Biochemist: A tyrosine ringed by binder side chains marks this site on our target, a HIRAN domain-containing protein.

The target sequence is: MRFLLTISLLCWLATAQAESIRVLVQNSPLAGSQYYAVGELWQEMKVGDGLDLFREPDNKHDRNAIRVEWRGHKLGYVPRAQNRAVAAAMDAGDRLTARVSSLSDNKNPWQRVAFEVFVEL

The starting minibinder, 72 residues long, is: GNFDYSEFDDMLEEFGDEYGDSIEEFIELVRNGASLDEIIELAALLSSESEDLVYPFDSVIASLAAEEEEDQ

Structure prediction before any mutation:
């Protein structure tokens, strides 16, 4: 009886260990959301949804450019004013992930979508 | 149609003290005849510097998009 109870408790602790460890790096507005797929996808996006970050080191307008996608659809960019540290970390091989932190039906595109960027440990 | 470049003077007059370099970069791209997609990409990247730049860039891009449809 006691041996079986201890094994079951250890199994629960092991499943709890499955959660990832993430360090919040920044919370940013999504730059350029008015020009890309956000308007078409608005009804499907939710706070907490994962976002994919892609470096564009050959972008002739910003060597630190980071494209933001949701399920393979381009939504815009990490803001140029806020992308230097994230780009450097990505170029150094750190694993950066992102997720939607707020959605607001706002006439100002700057305030429609915000996202959090994390370093995965 | 021809884009009315006097809008660029208005942008520089209102926002040039703080954002002149960014506005000149945008103006030069438009004047050099870049594709609409490239102009949009630059506007997306630059609009992250300030909320104040979102509307002026959107206005120019809407005008250029309307001209492109007319010419096709």
């Amino acid at each position: 009886m006691r041996f079986l109870l201890t094994i079951s408790l250890l199994c629960w602790l092991a499943t709890a260990q499955a959660e990832s460890i993430r360090v919040l790096v920044q919370n940013s507005p999504l730059a350029g959301s008015q020009y890309y797929a956000v308007g078409e996808l608005w009804q499907e996006m939710k706070v907490g949804d994962g976002l994919d970050l892609f470096r564009e080191p050959d972008n002739k307008h910003d060597r630190n450019a980071i494209r933001v996608e949701w399920r393979g659809h381009k939504l815009g960019y990490v803001p140029r004013a806020q992308n230097r540290a994230v780009a450097a970390a990505m170029d150094a091989g750190d694993r950066l992930t992102a997720r939607v932190s707020s959605l607001s039906d706002n006439k100002n595109p700057w305030q429609r979508v915000a996202f959090e960027v994390f370093v995965e440990l | 149609g021809n884009f009315d470049y006097s809008e660029f003077d208005d942008m520089l007059e209102e926002f040039g003290d703080e954002y002149g370099d960014s506005i000149e970069e945008f103006i030069e791209l438009v004047r050099n005849g870049a594709s609409l997609d490239e102009i949009i990409e630059l506007a997306a990247l630059l609009s992250s510097e300030s909320e104040d730049l979102v509307y002026p860039f959107d206005s120019v891009i809407a005008s250029l998009a309307a001209e492109e449809e007319e010419d096709q």

How do they meet?

Structural biologist: Every structure and outcome here is inferred by computational prediction, not measured. The binder's second helix lies across the target's Tyr35, Tyr36, His61, Tyr77 and Arg80. Its first helix also reaches His61 and Arg80, its third meets Tyr35, and a loop rests against the target's Pro109 and Trp110.

Biochemist: Each round swaps binder residues in the running best, initially this design. Is p.Leu29Pro with p.Phe57Tyr likely to gain or lose affinity?

Structural biologist: Likely neither; predicted affinity holds, and the starting design stays. Leu29, in the first helix, rests on the target's His61, while proline finds no lasting partner. Either ring at 57 only grazes the target's Tyr35. The binder's Glu49 gains a salt bridge to the target's Arg80, possibly offsetting the lost contact.

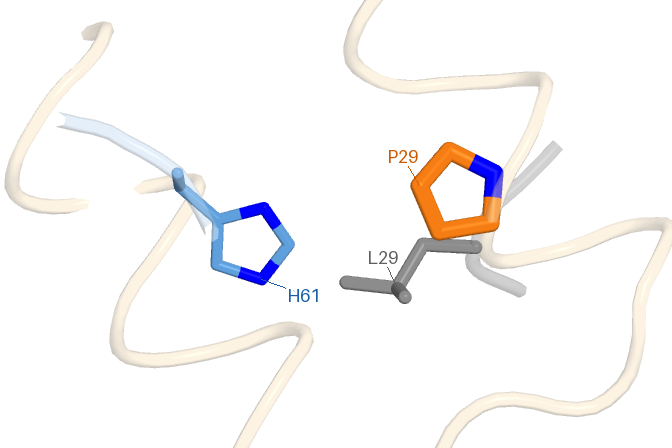
The p.Leu29Pro swap near His61, with the old side chain gray, the new one orange and the target residue blue. In every panel, a dashed line is a polar contact in that particular model; the text follows the consensus of the predictions, so the two can differ.

Biochemist: Does p.Leu45Asn with p.Val54Leu raise, lower or preserve binding?

Structural biologist: It is predicted to lower it. Leu45, in the second helix, lies against the target's Asp62 and Tyr77, and Val54, in the loop, against the target's Pro109. The variant cannot be placed reliably. Polar asparagine may cover the tyrosine ring poorly, but either swap could be responsible.

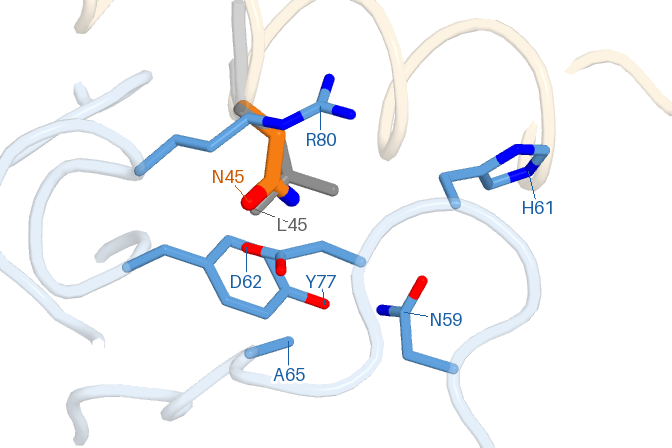
The p.Leu45Asn swap among the target's His61, Asp62, Tyr77 and Arg80.

Biochemist: And p.Phe57Leu: good idea or bad idea for binding?

Structural biologist: Neither, really. Modelled binding holds steady, and Phe57 stays. Both side chains merely brush the target's Tyr35 from the third helix, so a ring seems dispensable here. The binder's Glu49 again picks up the target's Arg80.

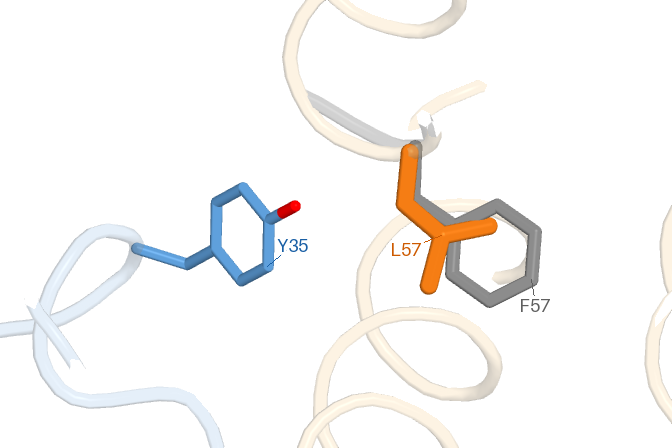
The p.Phe57Leu swap beside the target's Tyr35.

Biochemist: Is p.Leu45Tyr likely to gain or lose affinity?

Structural biologist: It is expected to lose affinity. Leucine fits against the target's Asp62 and Tyr77, whereas tyrosine yields no dependable arrangement. Its rigid ring and hydroxyl may be hard to accommodate in this version of the binder.

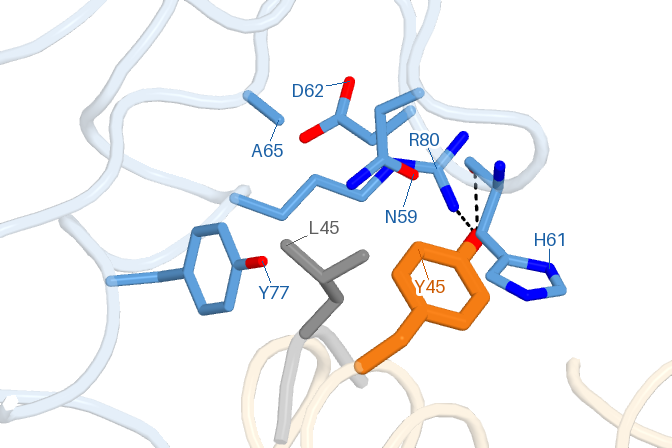
The p.Leu45Tyr swap with the target's Asn59, His61, Asp62 and Tyr77.

Biochemist: Does p.Glu49Tyr with p.Glu69Ala raise, lower or preserve binding?

Structural biologist: It raises predicted binding, and this becomes the running best. Glu49, in the second helix, hardly reaches the target's Trp110. Tyrosine instead hydrogen-bonds to the target's His61 backbone and leans on its Arg80, a pairing that suits a ring tipped with a hydroxyl. Position 69 has no lasting contact either way, so Tyr49 is the likelier contributor, though it is not isolated. Meanwhile, the binder's Glu25 shifts from Arg80 to His61, its Leu29 and Glu38 release His61, and its Glu41 gains a salt bridge to the target's Lys74.

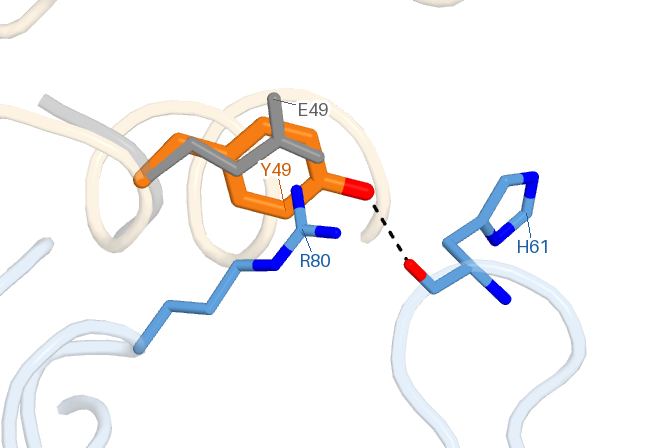
The p.Glu49Tyr swap with the target's His61 and Arg80, the old binder laid onto the new pose.

Biochemist: How about p.Leu45Ile with p.Ser48Phe: good idea or bad?

Structural biologist: Bad idea by the prediction; binding drops. The binder's Leu45 touches the target's His61, Asp62 and Tyr77, while Ser48 hydrogen-bonds backbone to backbone with the target's Arg80. The new placement is uncertain. Such a close approach may leave little room for phenylalanine, and isoleucine's branching could also interfere.

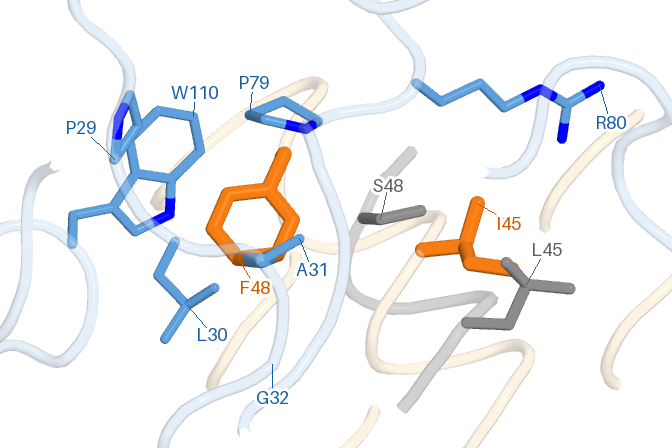
The p.Leu45Ile and p.Ser48Phe swaps with the target's Pro79, Arg80 and Trp110.

Biochemist: Would p.Ser48Asp with p.Tyr49Lys gain or lose affinity?

Structural biologist: It is predicted to lose affinity. Asp48 touches the target's Pro79, Ala81 and Trp110 but lacks serine's backbone bond, and Lys49 keeps none of tyrosine's contacts. Lysine may be unwelcome beside the target's positive Arg80. The binder's Glu25, Leu29 and Glu38 return to their starting partners, and its Glu41 loses the salt bridge.

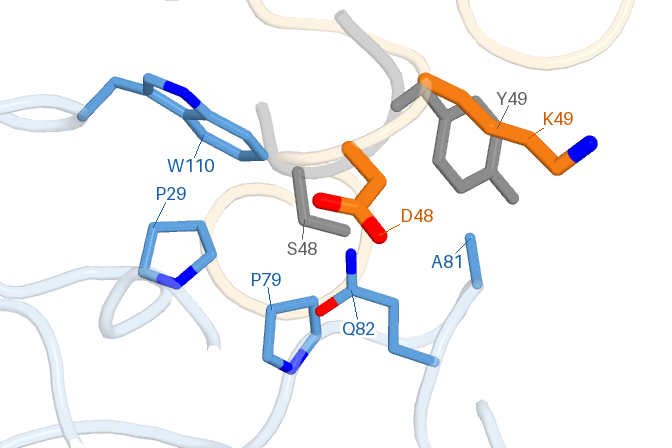
The p.Ser48Asp and p.Tyr49Lys swaps with the target's Pro79, Ala81 and Trp110, the old binder laid onto the new pose.

Biochemist: Do p.Glu41Ser, p.Ser47Gly and p.Glu51Arg together raise, lower or preserve binding?

Structural biologist: They lower modelled binding sharply, leaving no trustworthy complex. In the running best, Glu41 pairs with the target's Lys74, Ser47 hydrogen-bonds with its Gly32 and Trp110, and the loop's Glu51 bonds to the target's Asn108 while resting on Trp110. Removing a charge, loosening a helix with glycine and reversing another charge could each contribute.

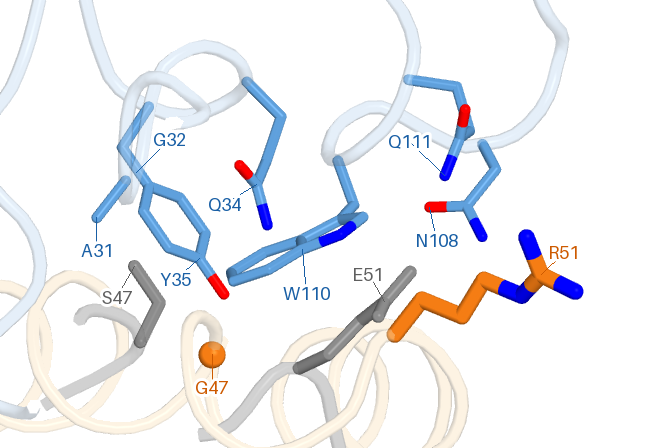
The p.Glu51Arg and p.Ser47Gly swaps with the target's Gly32, Asn108 and Trp110.

Biochemist: Then p.Leu45Phe alone: good idea or bad?

Structural biologist: Bad idea here; predicted binding drops. Leucine sits against the target's His61, Asp62 and Tyr77, but phenylalanine gives no convincing placement. Being hydrophobic is apparently not sufficient in this setting.

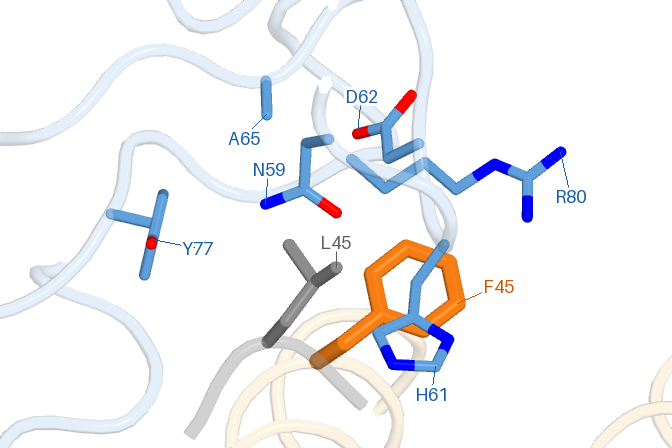
The p.Leu45Phe swap among the target's His61, Asp62, Tyr77 and Arg80.

Biochemist: Is p.Glu51Tyr likely to gain or lose affinity?

Structural biologist: A loss is predicted. Glutamate hydrogen-bonds to the target's Asn108 and lies on its Trp110; with tyrosine, the binding geometry is unresolved. A ring might seem a natural partner for tryptophan, but the carboxylate's hydrogen bond may matter more.

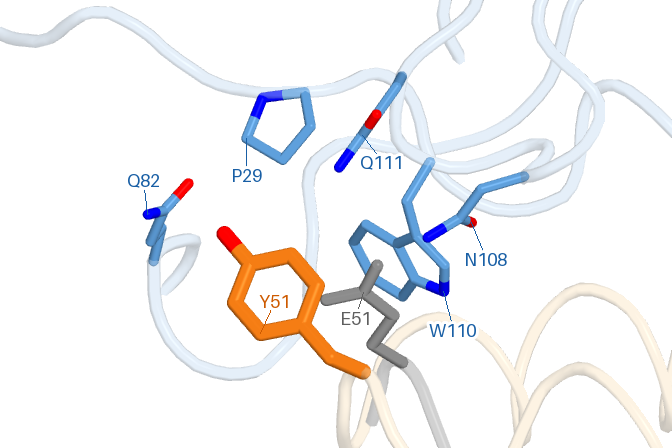
The p.Glu51Tyr swap near the target's Asn108, Trp110 and Gln111.

Biochemist: What do p.Ile40Phe, p.Ser47Trp and p.Tyr49Trp do to binding?

Structural biologist: They lower computed binding greatly, and no reliable fit emerges. Before the swaps, Ile40 touches the target's Tyr35, Ser47 bonds to its Gly32 backbone, and Tyr49 to its His61 backbone. Each replacement is larger and the hydroxyls disappear, so crowding and lost hydrogen bonds are both plausible.

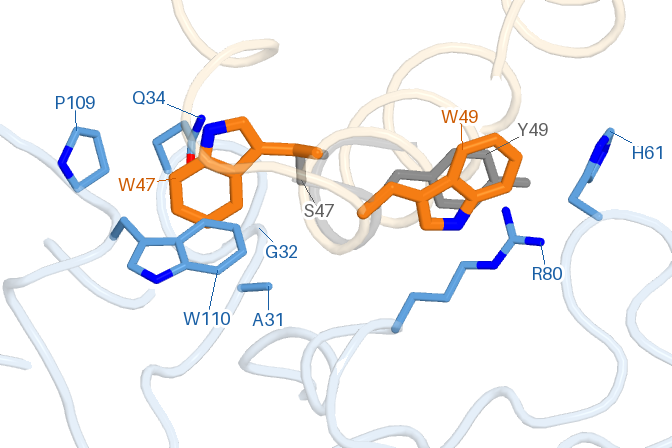
The p.Ser47Trp and p.Tyr49Trp swaps with the target's Gly32, His61, Arg80 and Trp110.

Biochemist: Is p.Glu25Gly with p.Leu45Trp a good idea or a bad one?

Structural biologist: A bad one; expected binding drops steeply. The binder's Glu25 and Leu45 both touch the target's His61, with Glu25 also hydrogen-bonding to it. The variant has no clear position, but glycine removes that bonding side chain and tryptophan may overfill leucine's space.

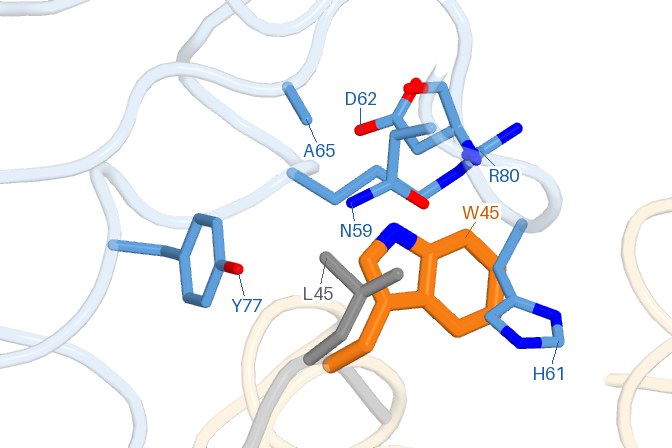
The p.Leu45Trp swap with the target's His61, Asp62, Ala65 and Tyr77.

Biochemist: Would p.Leu45Asn with p.Glu51Leu gain or lose affinity?

Structural biologist: It is predicted to lose a great deal. The swaps put a polar group where leucine meets the target's Tyr77, and a nonpolar one where glutamate bonds to the target's Asn108. The new contacts cannot be read with confidence, though both chemistries seem mismatched.

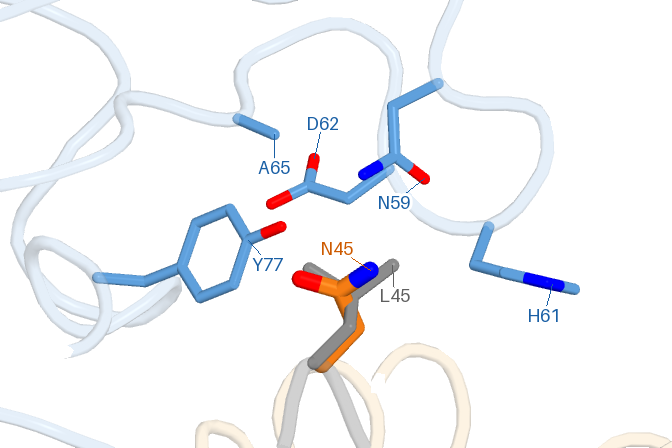
The p.Leu45Asn swap beside the target's Asn59, His61, Asp62 and Tyr77.

Biochemist: Do p.Ile40Trp, p.Ala43Leu and p.Ser48Tyr raise, lower or preserve binding?

Structural biologist: They lower predicted binding severely, with no settled complex. The binder's Ile40 and Ala43 sit against the target's Tyr35, and Ser48 meets the target's Arg80 backbone. Enlarging them all may hold the second helix away from the surface.

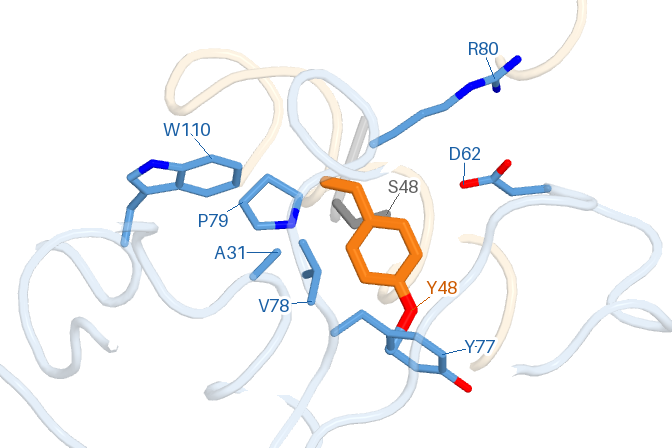
The p.Ser48Tyr swap with the target's Tyr77, Pro79, Arg80 and Trp110.

Biochemist: And p.Phe57Trp: good idea or bad?

Structural biologist: Bad idea; modelled binding drops. Like phenylalanine, tryptophan only skims the target's Tyr35. Elsewhere, the binder's Ala44 leaves Tyr35, and its Ser48 and Tyr49 lose their bonds to the target's backbone. Its Glu41 gains contact with the target's Tyr77 but nears the target's like-charged Glu56. The harm seems indirect, perhaps through a shift in seating.

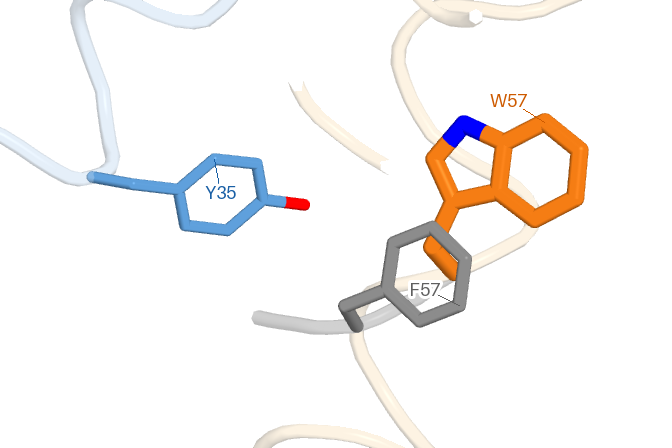
The p.Phe57Trp swap beside the target's Tyr35.

Biochemist: Is p.Glu41Asp likely to gain or lose affinity?

Structural biologist: It is predicted to gain a great deal, and becomes the running best. Aspartate keeps the salt bridge to the target's Lys74 and adds a hydrogen bond to its Tyr36. The binder's Ile40 now reaches Tyr36 too, while Ala44 trades the target's Tyr35 for its Tyr77. The same charge on a side chain one carbon shorter seems to seat the second helix better.

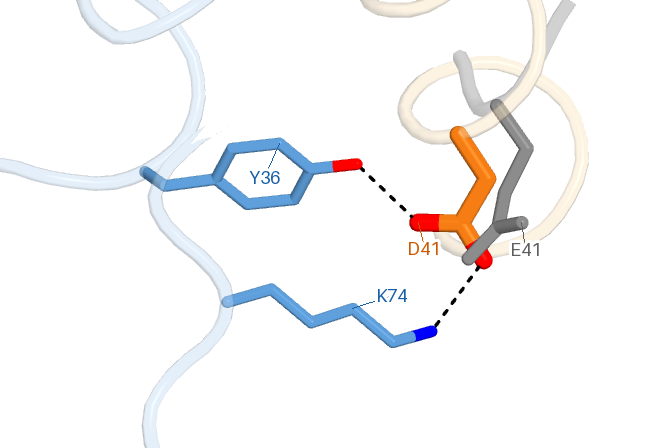
The p.Glu41Asp swap with the target's Tyr36 and Lys74.

Biochemist: Do p.Leu45Phe, p.Ile61Val and p.Ala65Arg raise, lower or preserve binding?

Structural biologist: They raise predicted binding, and all join the running best. Where Leu45 touches the target's His61 and Tyr77, Phe45 also reaches its Asn59, Asp62 and Ala65. In the binder's third helix, Val61 keeps isoleucine's contact with the target's Tyr35, and Arg65 hydrogen-bonds to that tyrosine's backbone, where alanine has no lasting contact. Phenylalanine alone fares worse in the earlier round, so Asp41 or the accompanying swaps may help it fit. No single swap can take the credit.

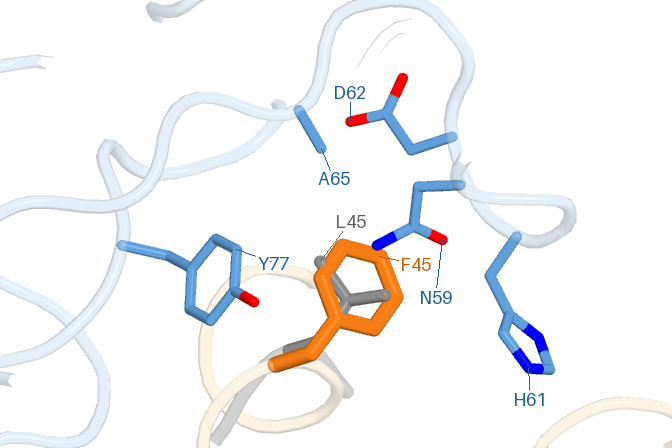
The p.Leu45Phe swap among the target's Asn59, His61, Asp62, Ala65 and Tyr77.

Biochemist: What about p.Asp41Val: good idea or bad?

Structural biologist: Bad idea; computed binding plunges, and the binder has no assured placement. Valine can supply neither aspartate's salt bridge to the target's Lys74 nor its hydrogen bond to the target's Tyr36, which probably explains the loss.

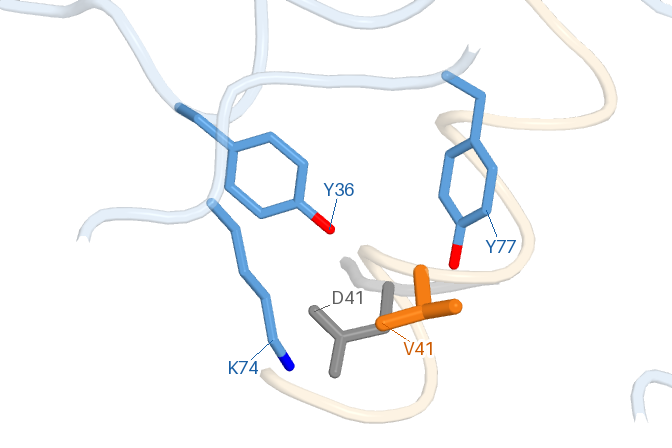
The p.Asp41Val swap with the target's Tyr36, Lys74 and Tyr77, the variant laid onto the earlier design's pose.

Biochemist: Would p.Glu25Trp, p.Glu51Ile and p.Val61Ile gain or lose affinity?

Structural biologist: They are expected to lose heavily, and the new geometry is uncertain. Glu25 forms a salt bridge with the target's Lys60 and bonds to its His61, while Glu51 bonds to its Asn108. Losing those acids seems a likelier cause than restoring isoleucine, which earlier designs accommodate against the target's Tyr35.

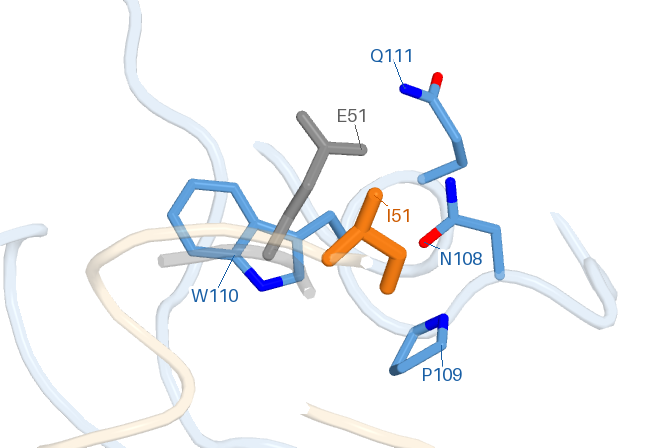
The p.Glu51Ile swap near the target's Asn108, Pro109, Trp110 and Gln111.

Biochemist: Which design is best overall?

Structural biologist: The one carrying p.Glu41Asp, p.Leu45Phe, p.Glu49Tyr, p.Ile61Val, p.Ala65Arg and p.Glu69Ala. Its predicted binding is far better than the starting design's, and its interface is modelled with confidence.

Its sequence is: GNFDYSEFDDMLEEFGDEYGDSIEEFIELVRNGASLDEIIDLAAFLSSYSEDLVYPFDSVVASLRAEEAEDQ

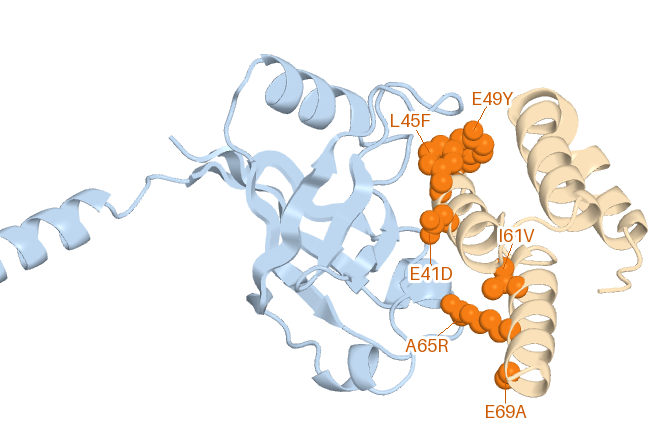
The whole final complex, with the target pale blue, the binder pale orange and side chains that differ from the start as orange spheres.

Biochemist: So what does this target want from a binder?

Structural biologist: The predictions favor a closely seated second helix. The clearest preference is a short acid at binder position 41, serving the target's Lys74 and Tyr36. Position 45 suits leucine or, in the final surroundings, phenylalanine against the target's His61 and Tyr77. Tyrosine at 49 links the target's His61 backbone and Arg80. Small residues at 43, 44, 47 and 48 appear to allow a close approach, though that rests on contacts and combined swaps.

Around that helix, the predictions favor Glu25 facing the target's Lys60 and His61, Glu51 facing its Asn108 and Trp110, and the binder's Asp58, Val61 and Arg65 gathered around the target's Tyr35. They argue against stripping the acids at 25, 41 and 51, crowding the small positions, placing asparagine or tyrosine at 45, or putting tryptophan at 45 or 57.